User: The target is a YybH family protein from Arcobacteraceae.

Target sequence: MKYYNESIINDFKQYTLAWIESFNKGDVEACINAYVDDAVMIVKNVGEFKGKKEISDFLNETTKAAKHIEYSNTNIKVIDEKTVHLDSDWKMNIAEGIITLEEWVKQEEASWKIVQDEFEILKQY

Starting minibinder: SPPAPGEIPPEQLPEQAQRLLRLLRDSLRRLERDPRNRRLREDAARAKERALDFFARHGGLFDGEPEQAARAAFARQAGQFFALLAEN

In silico complex, binder last:
């Protein structure tokens, strides 16, 4: 089945923008709540964090220093009506890098949540 | 090494995981006091790599609460490592 990609992307975009806004205002709980319970976060050369508890532990520590994230050169690929993949450059106050893959899945309640998050830190200031 | 007599129930973390996490924690405490010290950064990086390799080799080794607790501790320490390097 083929879906109208523009409509799916427009629906999804508000969720990644909300995640960035939450990160930038220090609302770490909102950032954590964007992940499904069994999500996986893979940070190249740092670790693999399986499940919301490990992701929460990692994010609570990193956000003590990491602030002011911006995405650039963002690409969104529609996989199906309820699944998108995102990759992007990112930059924040203390570091820059790339998101190699974010997989977001539309939930039964029509919200989009992160099921897999893979990124690299390319430079630390 | 085998558990001591009278030791607490099986959800205790394996001794090897706890030793690696203690070494990482200690290296991070030293780094926190002198974050720009190249040797301390390298020591912390090596301790983190050893813990990461342990979990990569032994995924499922102590499935359940003991492994979840060890992985949570590693997630916190990995986050601390990133934050310390990035601030300095």
């Amino acid at each position: 089945m083929k879906y109208y990609n523009e409509s799916i992307i427009n629906d999804f975009k508000q969720y990644t923008l909300a995640w960035i806004e939450s990160f930038n205002k220090g609302d770490v709980e909102a950032c954590i709540n964007a992940y499904v319970d069994d999500a996986v976060m893979i940070v190249k050369n740092v670790g693999e964090f399986k499940g919301k508890k490990e992701i929460s532990d990692f994010l609570n520590e990193t956000t003590k220093a990491a602030k002011h994230i911006e995405y650039s050169n963002t690409n969104i690929k529609v996989i199906d009506e309820k699944t998108v993949h995102l990759d992007s450059d990112w930059k924040m106050n203390i570091a820059e890098g790339i998101i190699t893959l974010e997989e977001w899945v539309k939930q039964e309640e029509a919200s989009w949540k992160i099921v897999q998050d893979e990124f690299e830190i390319l430079k630390q200031y | 090494s085998p558990p001591a007599p009278g030791e607490i129930p099986p959800e205790q973390l394996p001794e090897q995981a706890q030793r690696l996490l203690r070494l990482l924690r200690d290296s991070l405490r030293r780094l926190e006091r002198d974050p720009r010290n190249r040797r301390l950064r390298e020591d912390a990086a090596r301790a983190k790599e050893r813990a990461l390799d342990f979990f990569a080799r032994h995924g499922g080794l102590f499935d359940g609460e003991p492994e979840q607790a060890a992985r949570a501790a590693f997630a916190r320490q990995a986050g601390q490592f990133f934050a310390l390097l990035a601030e300095n």

Reply: All structures and binding effects discussed here are predicted by computation, not measured in a laboratory.

User: What does L52F+A83S do to the binder?

Reply: The predicted effect is positive, and this variant becomes the template. In the binder's second helix, L52 touches the target's G47, while the larger F52 covers V46 as well. In the third helix, A83 only grazes the target's E61 and A65, whereas S83 hydrogen-bonds to the backbone of E61 and T62. Either the broader nonpolar contact or the new hydroxyl could account for the gain.

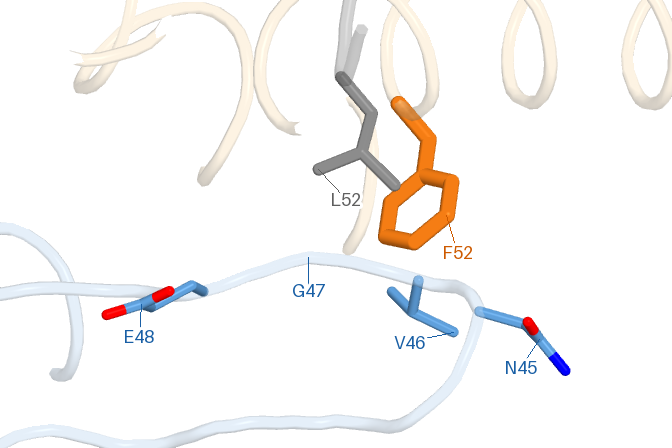
L52F beside target residues N45, V46, G47 and E48, with the old side chain gray, the new one orange and the target's residues blue. Only one of the repeated predictions is pictured each time, with dashes for its possible hydrogen bonds; the discussion ignores those that don't recur across predictions.

User: What about E87D, near the end of the third helix?

Reply: It is predicted to be neutral, so the template stays. E87 has no consistent partner on the target, and the shorter D87 merely brushes the target's Y125. The charge is preserved at a peripheral position, which probably explains the indifference.

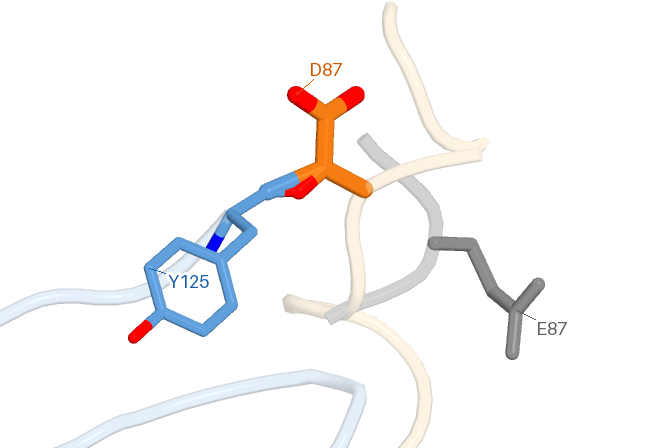
E87D near the target's Y125, with the old binder laid onto the new pose.

User: How does R71K+G79A fare?

Reply: This pair is expected to reduce affinity sharply, and no reliable complex emerges. Both positions lie in the third helix. R71 forms a salt bridge with the target's E54 and a hydrogen bond to the E48 backbone, while G79 sits lightly against F58, E61 and T62. Lysine may miss arginine's bonds, or alanine may crowd the target; this round cannot tell which.

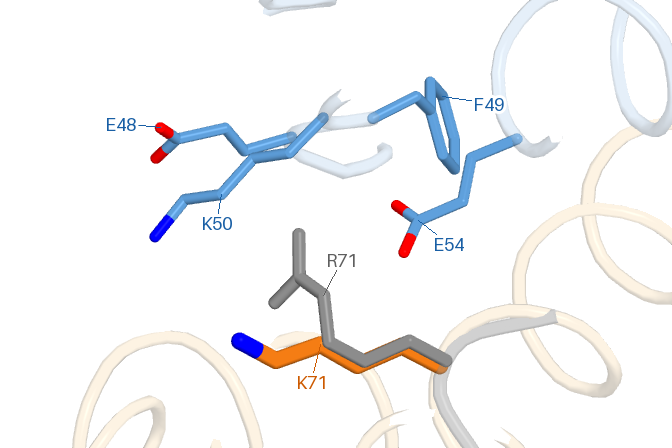
R71K, overlaid on the earlier pose, with target residues E48, F49, K50 and E54.

User: And A75K, in the same helix?

Reply: By the model, it is far less likely to bind. A75 nestles against the target's F49 and E54. Lysine could in principle pair with that glutamate, but the variant has no dependable pose, suggesting too little room for a long, charged side chain.

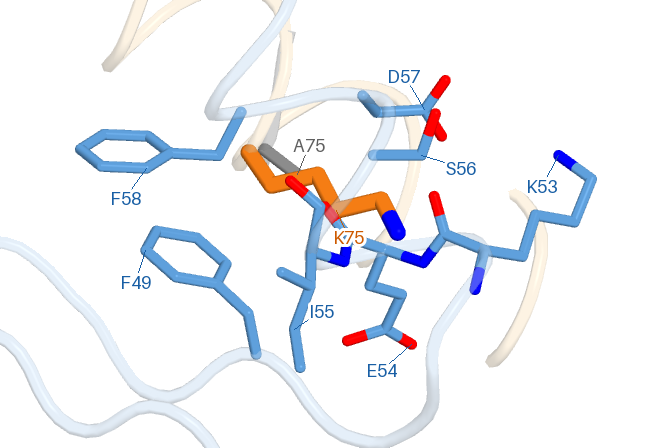
A75K, overlaid on the earlier pose, near the target's F49, E54, D57 and F58.

User: What happens one helical turn along, with A78M?

Reply: The predicted effect is strongly negative. The methyl group of A78 meets the target's F49 and F58, and with methionine the model cannot place the binder convincingly. Methionine usually suits aromatic neighbors, so size is the likelier problem.

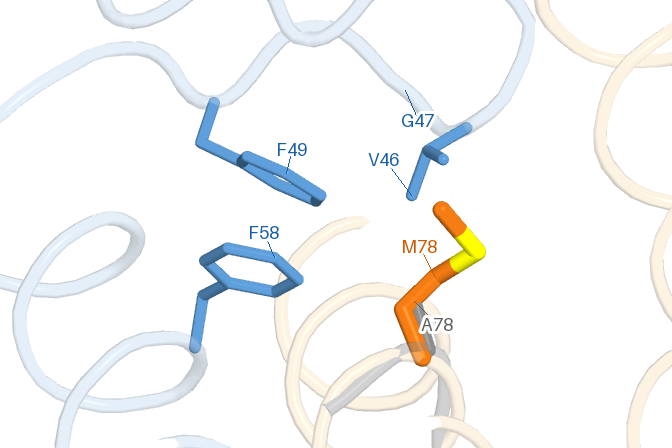
A78M, overlaid on the earlier pose, with the target's V46, G47, F49 and F58.

User: What does R71K do alone?

Reply: It is predicted to be highly deleterious, enough by itself to unsettle the complex. R71 lies along the target's K50, despite their like charges, while bonding to both E54 and the E48 backbone. Lysine keeps the charge but lacks the broad guanidinium group, which is probably needed to reach both partners.

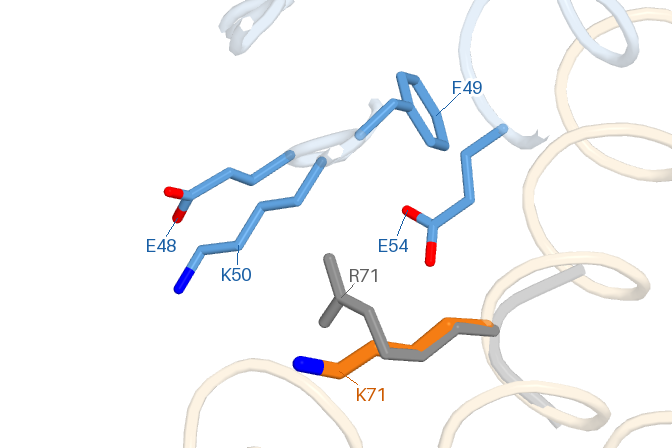
R71K with the target's E48, F49, K50 and E54.

User: How about A75S+A78Q?

Reply: Predicted affinity falls steeply, and the binder's placement becomes uncertain. Both alanines touch the target's F49, with A75 also meeting E54 and A78 meeting F58. Polar groups may be costly to bury against those rings, and glutamine adds bulk, though neither substitution can be singled out.

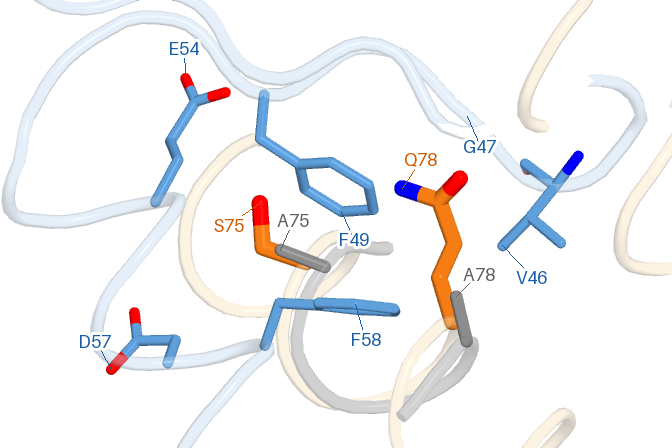
A75S+A78Q near target residues F49, E54, D57 and F58.

User: What is the effect of A75M+F82H?

Reply: The variant is much less likely to bind, by the model, which finds no trustworthy arrangement. F82, further along the third helix, fits among the target's T62, I94, A95, I121 and Q124. Histidine is smaller and more polar, plausibly a poor match for that largely nonpolar patch. Methionine may also overfill the space beside the target's F49, so either change could be responsible.

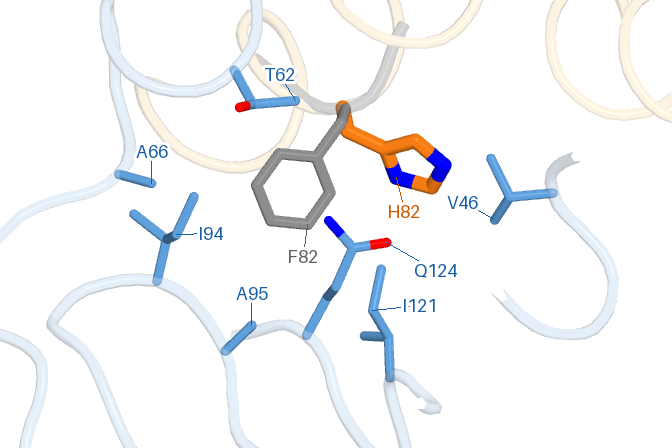
F82H, overlaid on the earlier pose, among the target's T62, I94, A95, I121 and Q124.

User: And G79A by itself?

Reply: A large negative effect is predicted, with no well-defined complex. G79 makes only faint contact with the target's F58, E61 and T62. Alanine normally favors a helix more than glycine does, so the likely explanation is that the two proteins approach too closely here to admit even a methyl group.

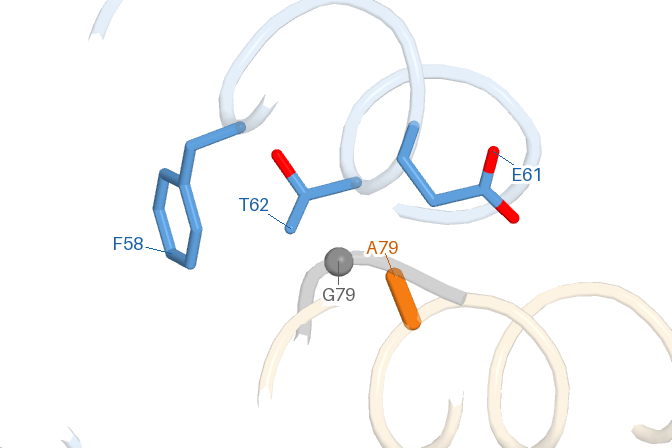
G79A facing the target's F58, E61 and T62.

User: What does R76N do?

Reply: It is expected to reduce affinity greatly. In the third helix, R76 rests against the target's D57 and forms a salt bridge with it, although the positive K53 is nearby. Asparagine is short and neutral, and the variant loses its defined pose. The salt bridge seems to outweigh any repulsion from K53.

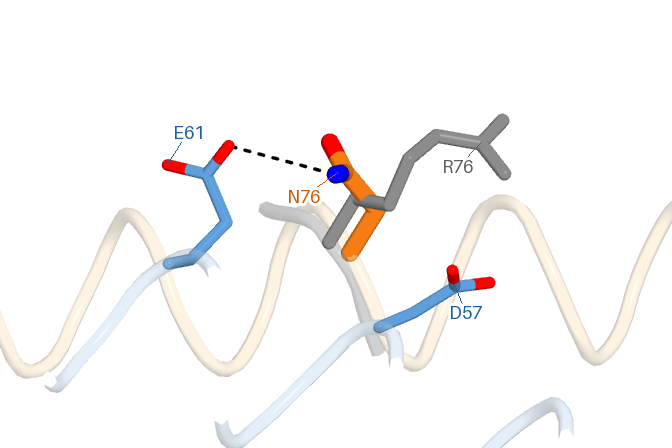
R76N beside the target's D57 and E61.

User: How does the model treat A72W?

Reply: As strongly deleterious to binding. A72, also in the third helix, just skims the target's K53 and D57, and with tryptophan no credible complex forms. The large ring may collide with that target helix or disturb the salt bridges of the binder's R71 and R76.

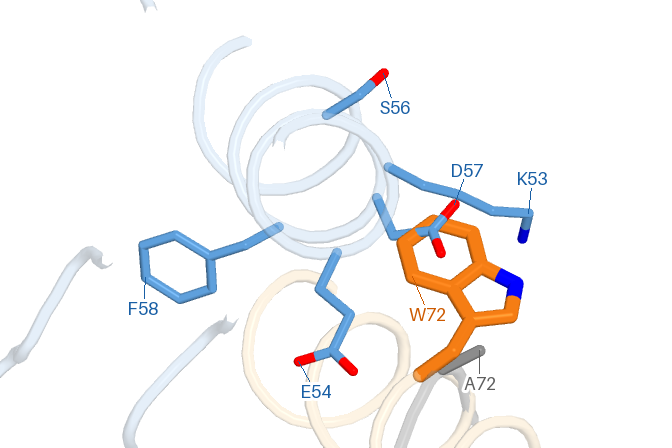
A72W, overlaid on the earlier pose, near the target's K53, E54 and D57.

User: What about K48R, in the second helix?

Reply: This substitution is expected to enhance affinity, and it joins L52F+A83S in the template. K48 hydrogen-bonds to the backbone of the target's N45, while R48 bonds to the backbone of both N45 and V46. Arginine spreads its hydrogen-bond donors more widely, which plausibly lets it hold neighboring carbonyls together.

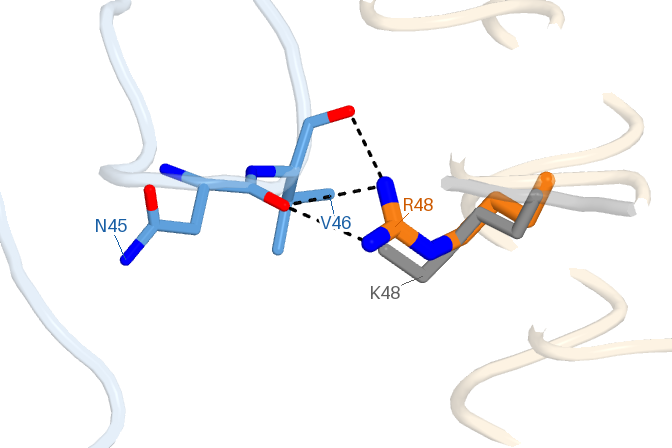
K48R with the target's N45 and V46.

User: What does A78M do on this template?

Reply: Again the predicted effect is strongly negative, and the pose is unresolved. A78 still sits against the target's F49 and F58. The extra bonding at binder position 48 apparently cannot compensate for overfilling this spot.

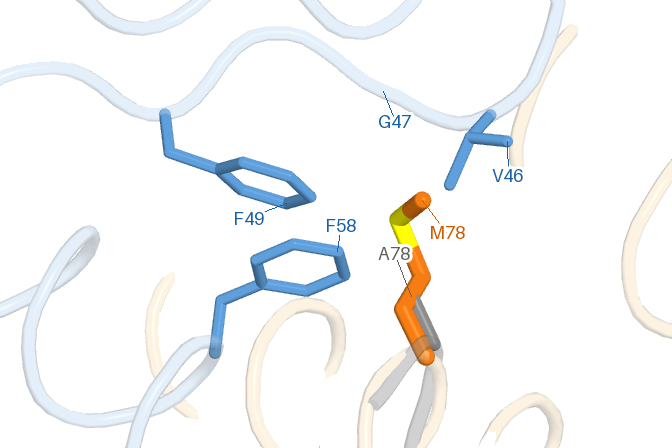
A78M, overlaid on the earlier pose, beside the target's V46, G47, F49 and F58.

User: And S83N?

Reply: It is predicted to be markedly deleterious. N83 keeps the hydrogen bond to the target's E61 backbone and touches T62 and A65, but loses serine's bond to T62. Elsewhere, the binder's F52 leaves V46, and R71 loses its E48 bond and K50 contact. The larger amide seems to nudge the binder out of position.

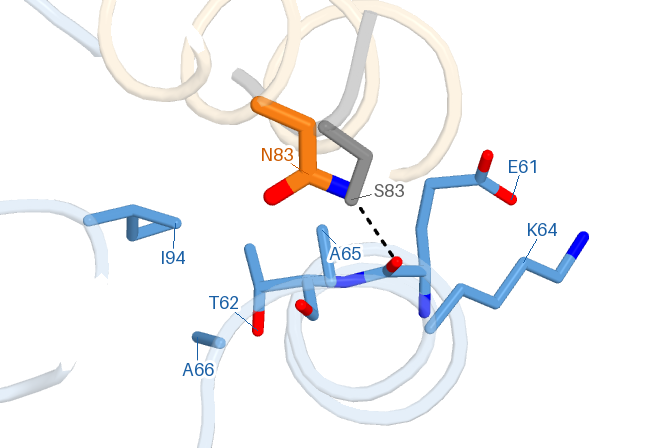
S83N near the target's E61, T62 and A65.

User: How does F74Y, in the third helix, compare?

Reply: The model finds it more likely to bind, so Y74 enters the template. The ring stays against the target's F49, and the new hydroxyl can explain an added hydrogen bond to the V46 backbone. Meanwhile, the binder's F82 gives up T62, I94 and A95 and picks up V46. The new bond is a plausible source of the gain, though that rearrangement may contribute.

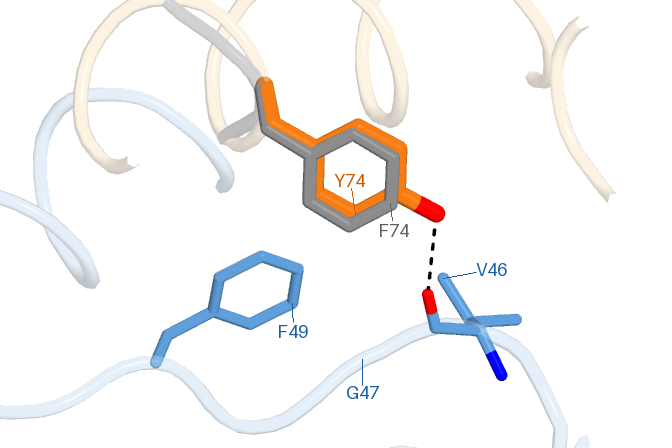
F74Y with the target's V46, G47 and F49.

User: What happens with L85E?

Reply: A large drop in affinity is predicted, with no settled pose. L85, late in the third helix, has only glancing contact with the target's Q124, so the contacts do not explain this result. Replacing a nonpolar side chain with a charge might disturb the binder's own fold.

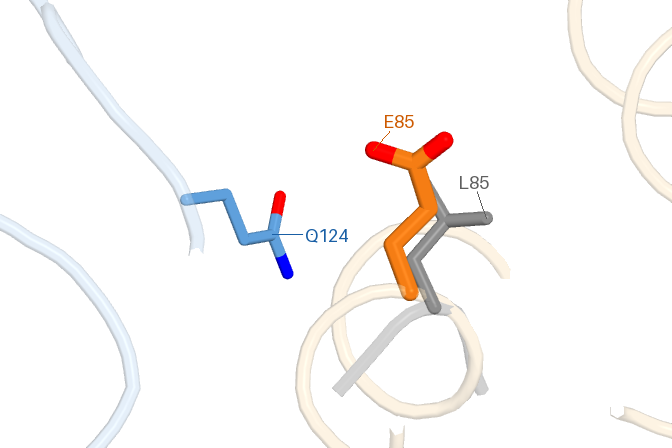
L85E, overlaid on the earlier pose, near the target's Q124.

User: What about A75N+F82S?

Reply: The predicted effect is very negative. In the template, A75 touches the target's F49 and E54, while F82 contacts V46 and I121 and uses its backbone to hydrogen-bond with Q124. The variant adopts a different pose, where N75 grazes Q14 and S82 touches S7 and bonds to N10. Making both nonpolar contacts polar probably removes the fit to the original site, but their shares cannot be separated.

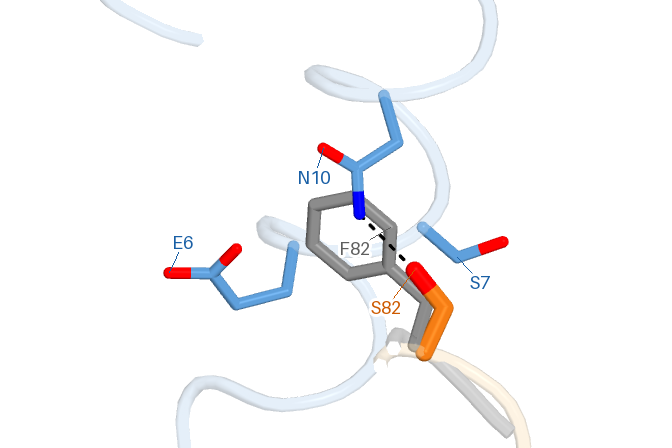
F82S near the target's E6, S7 and N10, with the old binder laid onto the new pose.

User: And R48Q?

Reply: It is expected to reduce affinity substantially. Q48 retains the hydrogen bond to the target's N45 backbone but not the one to V46. The binder's F82 also moves off V46 and back to T62, I94 and A95. Shorter and uncharged, glutamine presumably holds this stretch of backbone less firmly than arginine.

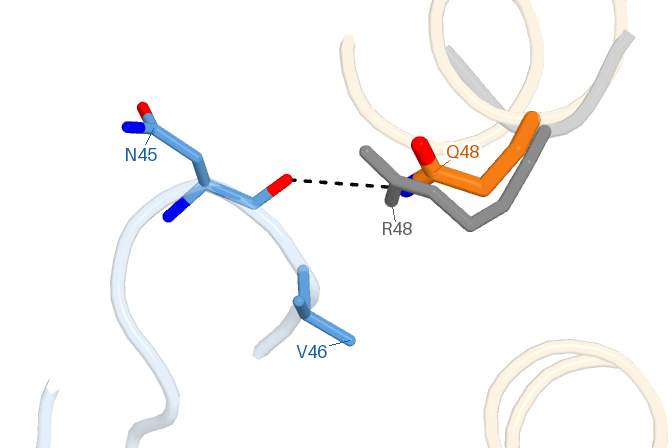
R48Q beside the target's N45 and V46.

User: What does R48K+F52I do?

Reply: By the model, binding becomes far less likely, and no reliable pose remains. R48 bonds to the backbone of the target's N45 and V46, while F52 lies across N45, V46 and G47. Lysine made only the N45 bond earlier, and branched isoleucine lacks phenylalanine's flat face. Earlier templates docked with K48, which casts suspicion on I52 or the combination, without isolating either.

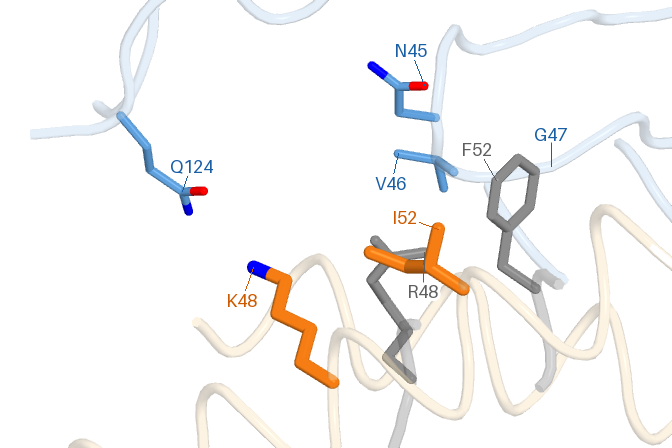
R48K+F52I, overlaid on the earlier pose, with the target's N45, V46, G47 and Q124.

User: Which design is best overall?

Reply: The template carrying K48R+L52F+F74Y+A83S, which has a confidently modelled interface and is predicted to bind far better than the starting design.

Final sequence: SPPAPGEIPPEQLPEQAQRLLRLLRDSLRRLERDPRNRRLREDAARARERAFDFFARHGGLFDGEPEQAARAAYARQAGQFFSLLAEN

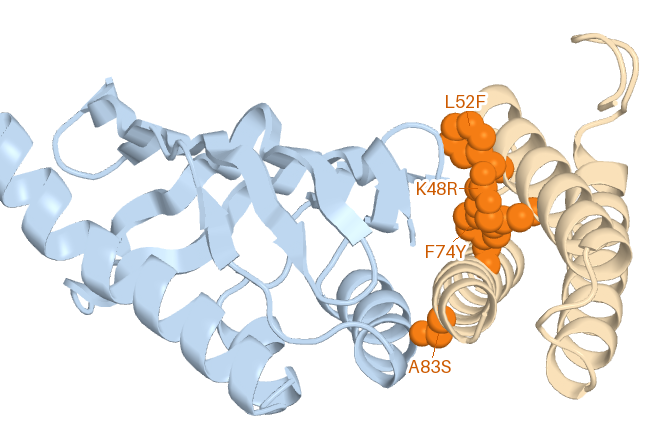
The whole final complex, with the target pale blue, the binder pale orange and side chains that differ from the start as orange spheres.

User: What does this target want from a binder?

Reply: The predictions favor hydrogen bonds to its exposed backbone. The binder's R48 reaches the target's N45 and V46, Y74 reaches V46, R71 reaches E48, and the small S83 reaches E61 and T62. They also favor arginine at binder positions 71 and 76, forming salt bridges with the target's E54 and D57.

Aromatic side chains supply broad contact, with the binder's F52 over target residues N45 to G47, Y74 against F49, and F82 against V46 and I121, although positions 52 and 82 are only varied in pairs. Where the third helix approaches the target's F49, F58 and D57, the model prefers very small residues: A72, A75, A78 and G79.

The predictions argue against adding bulk at those positions, replacing the interface arginines, enlarging S83 to asparagine or putting glutamate in place of L85. Even conservative substitutions such as R71K and G79A carry a large predicted cost, whereas peripheral position 87 accepts either acidic residue.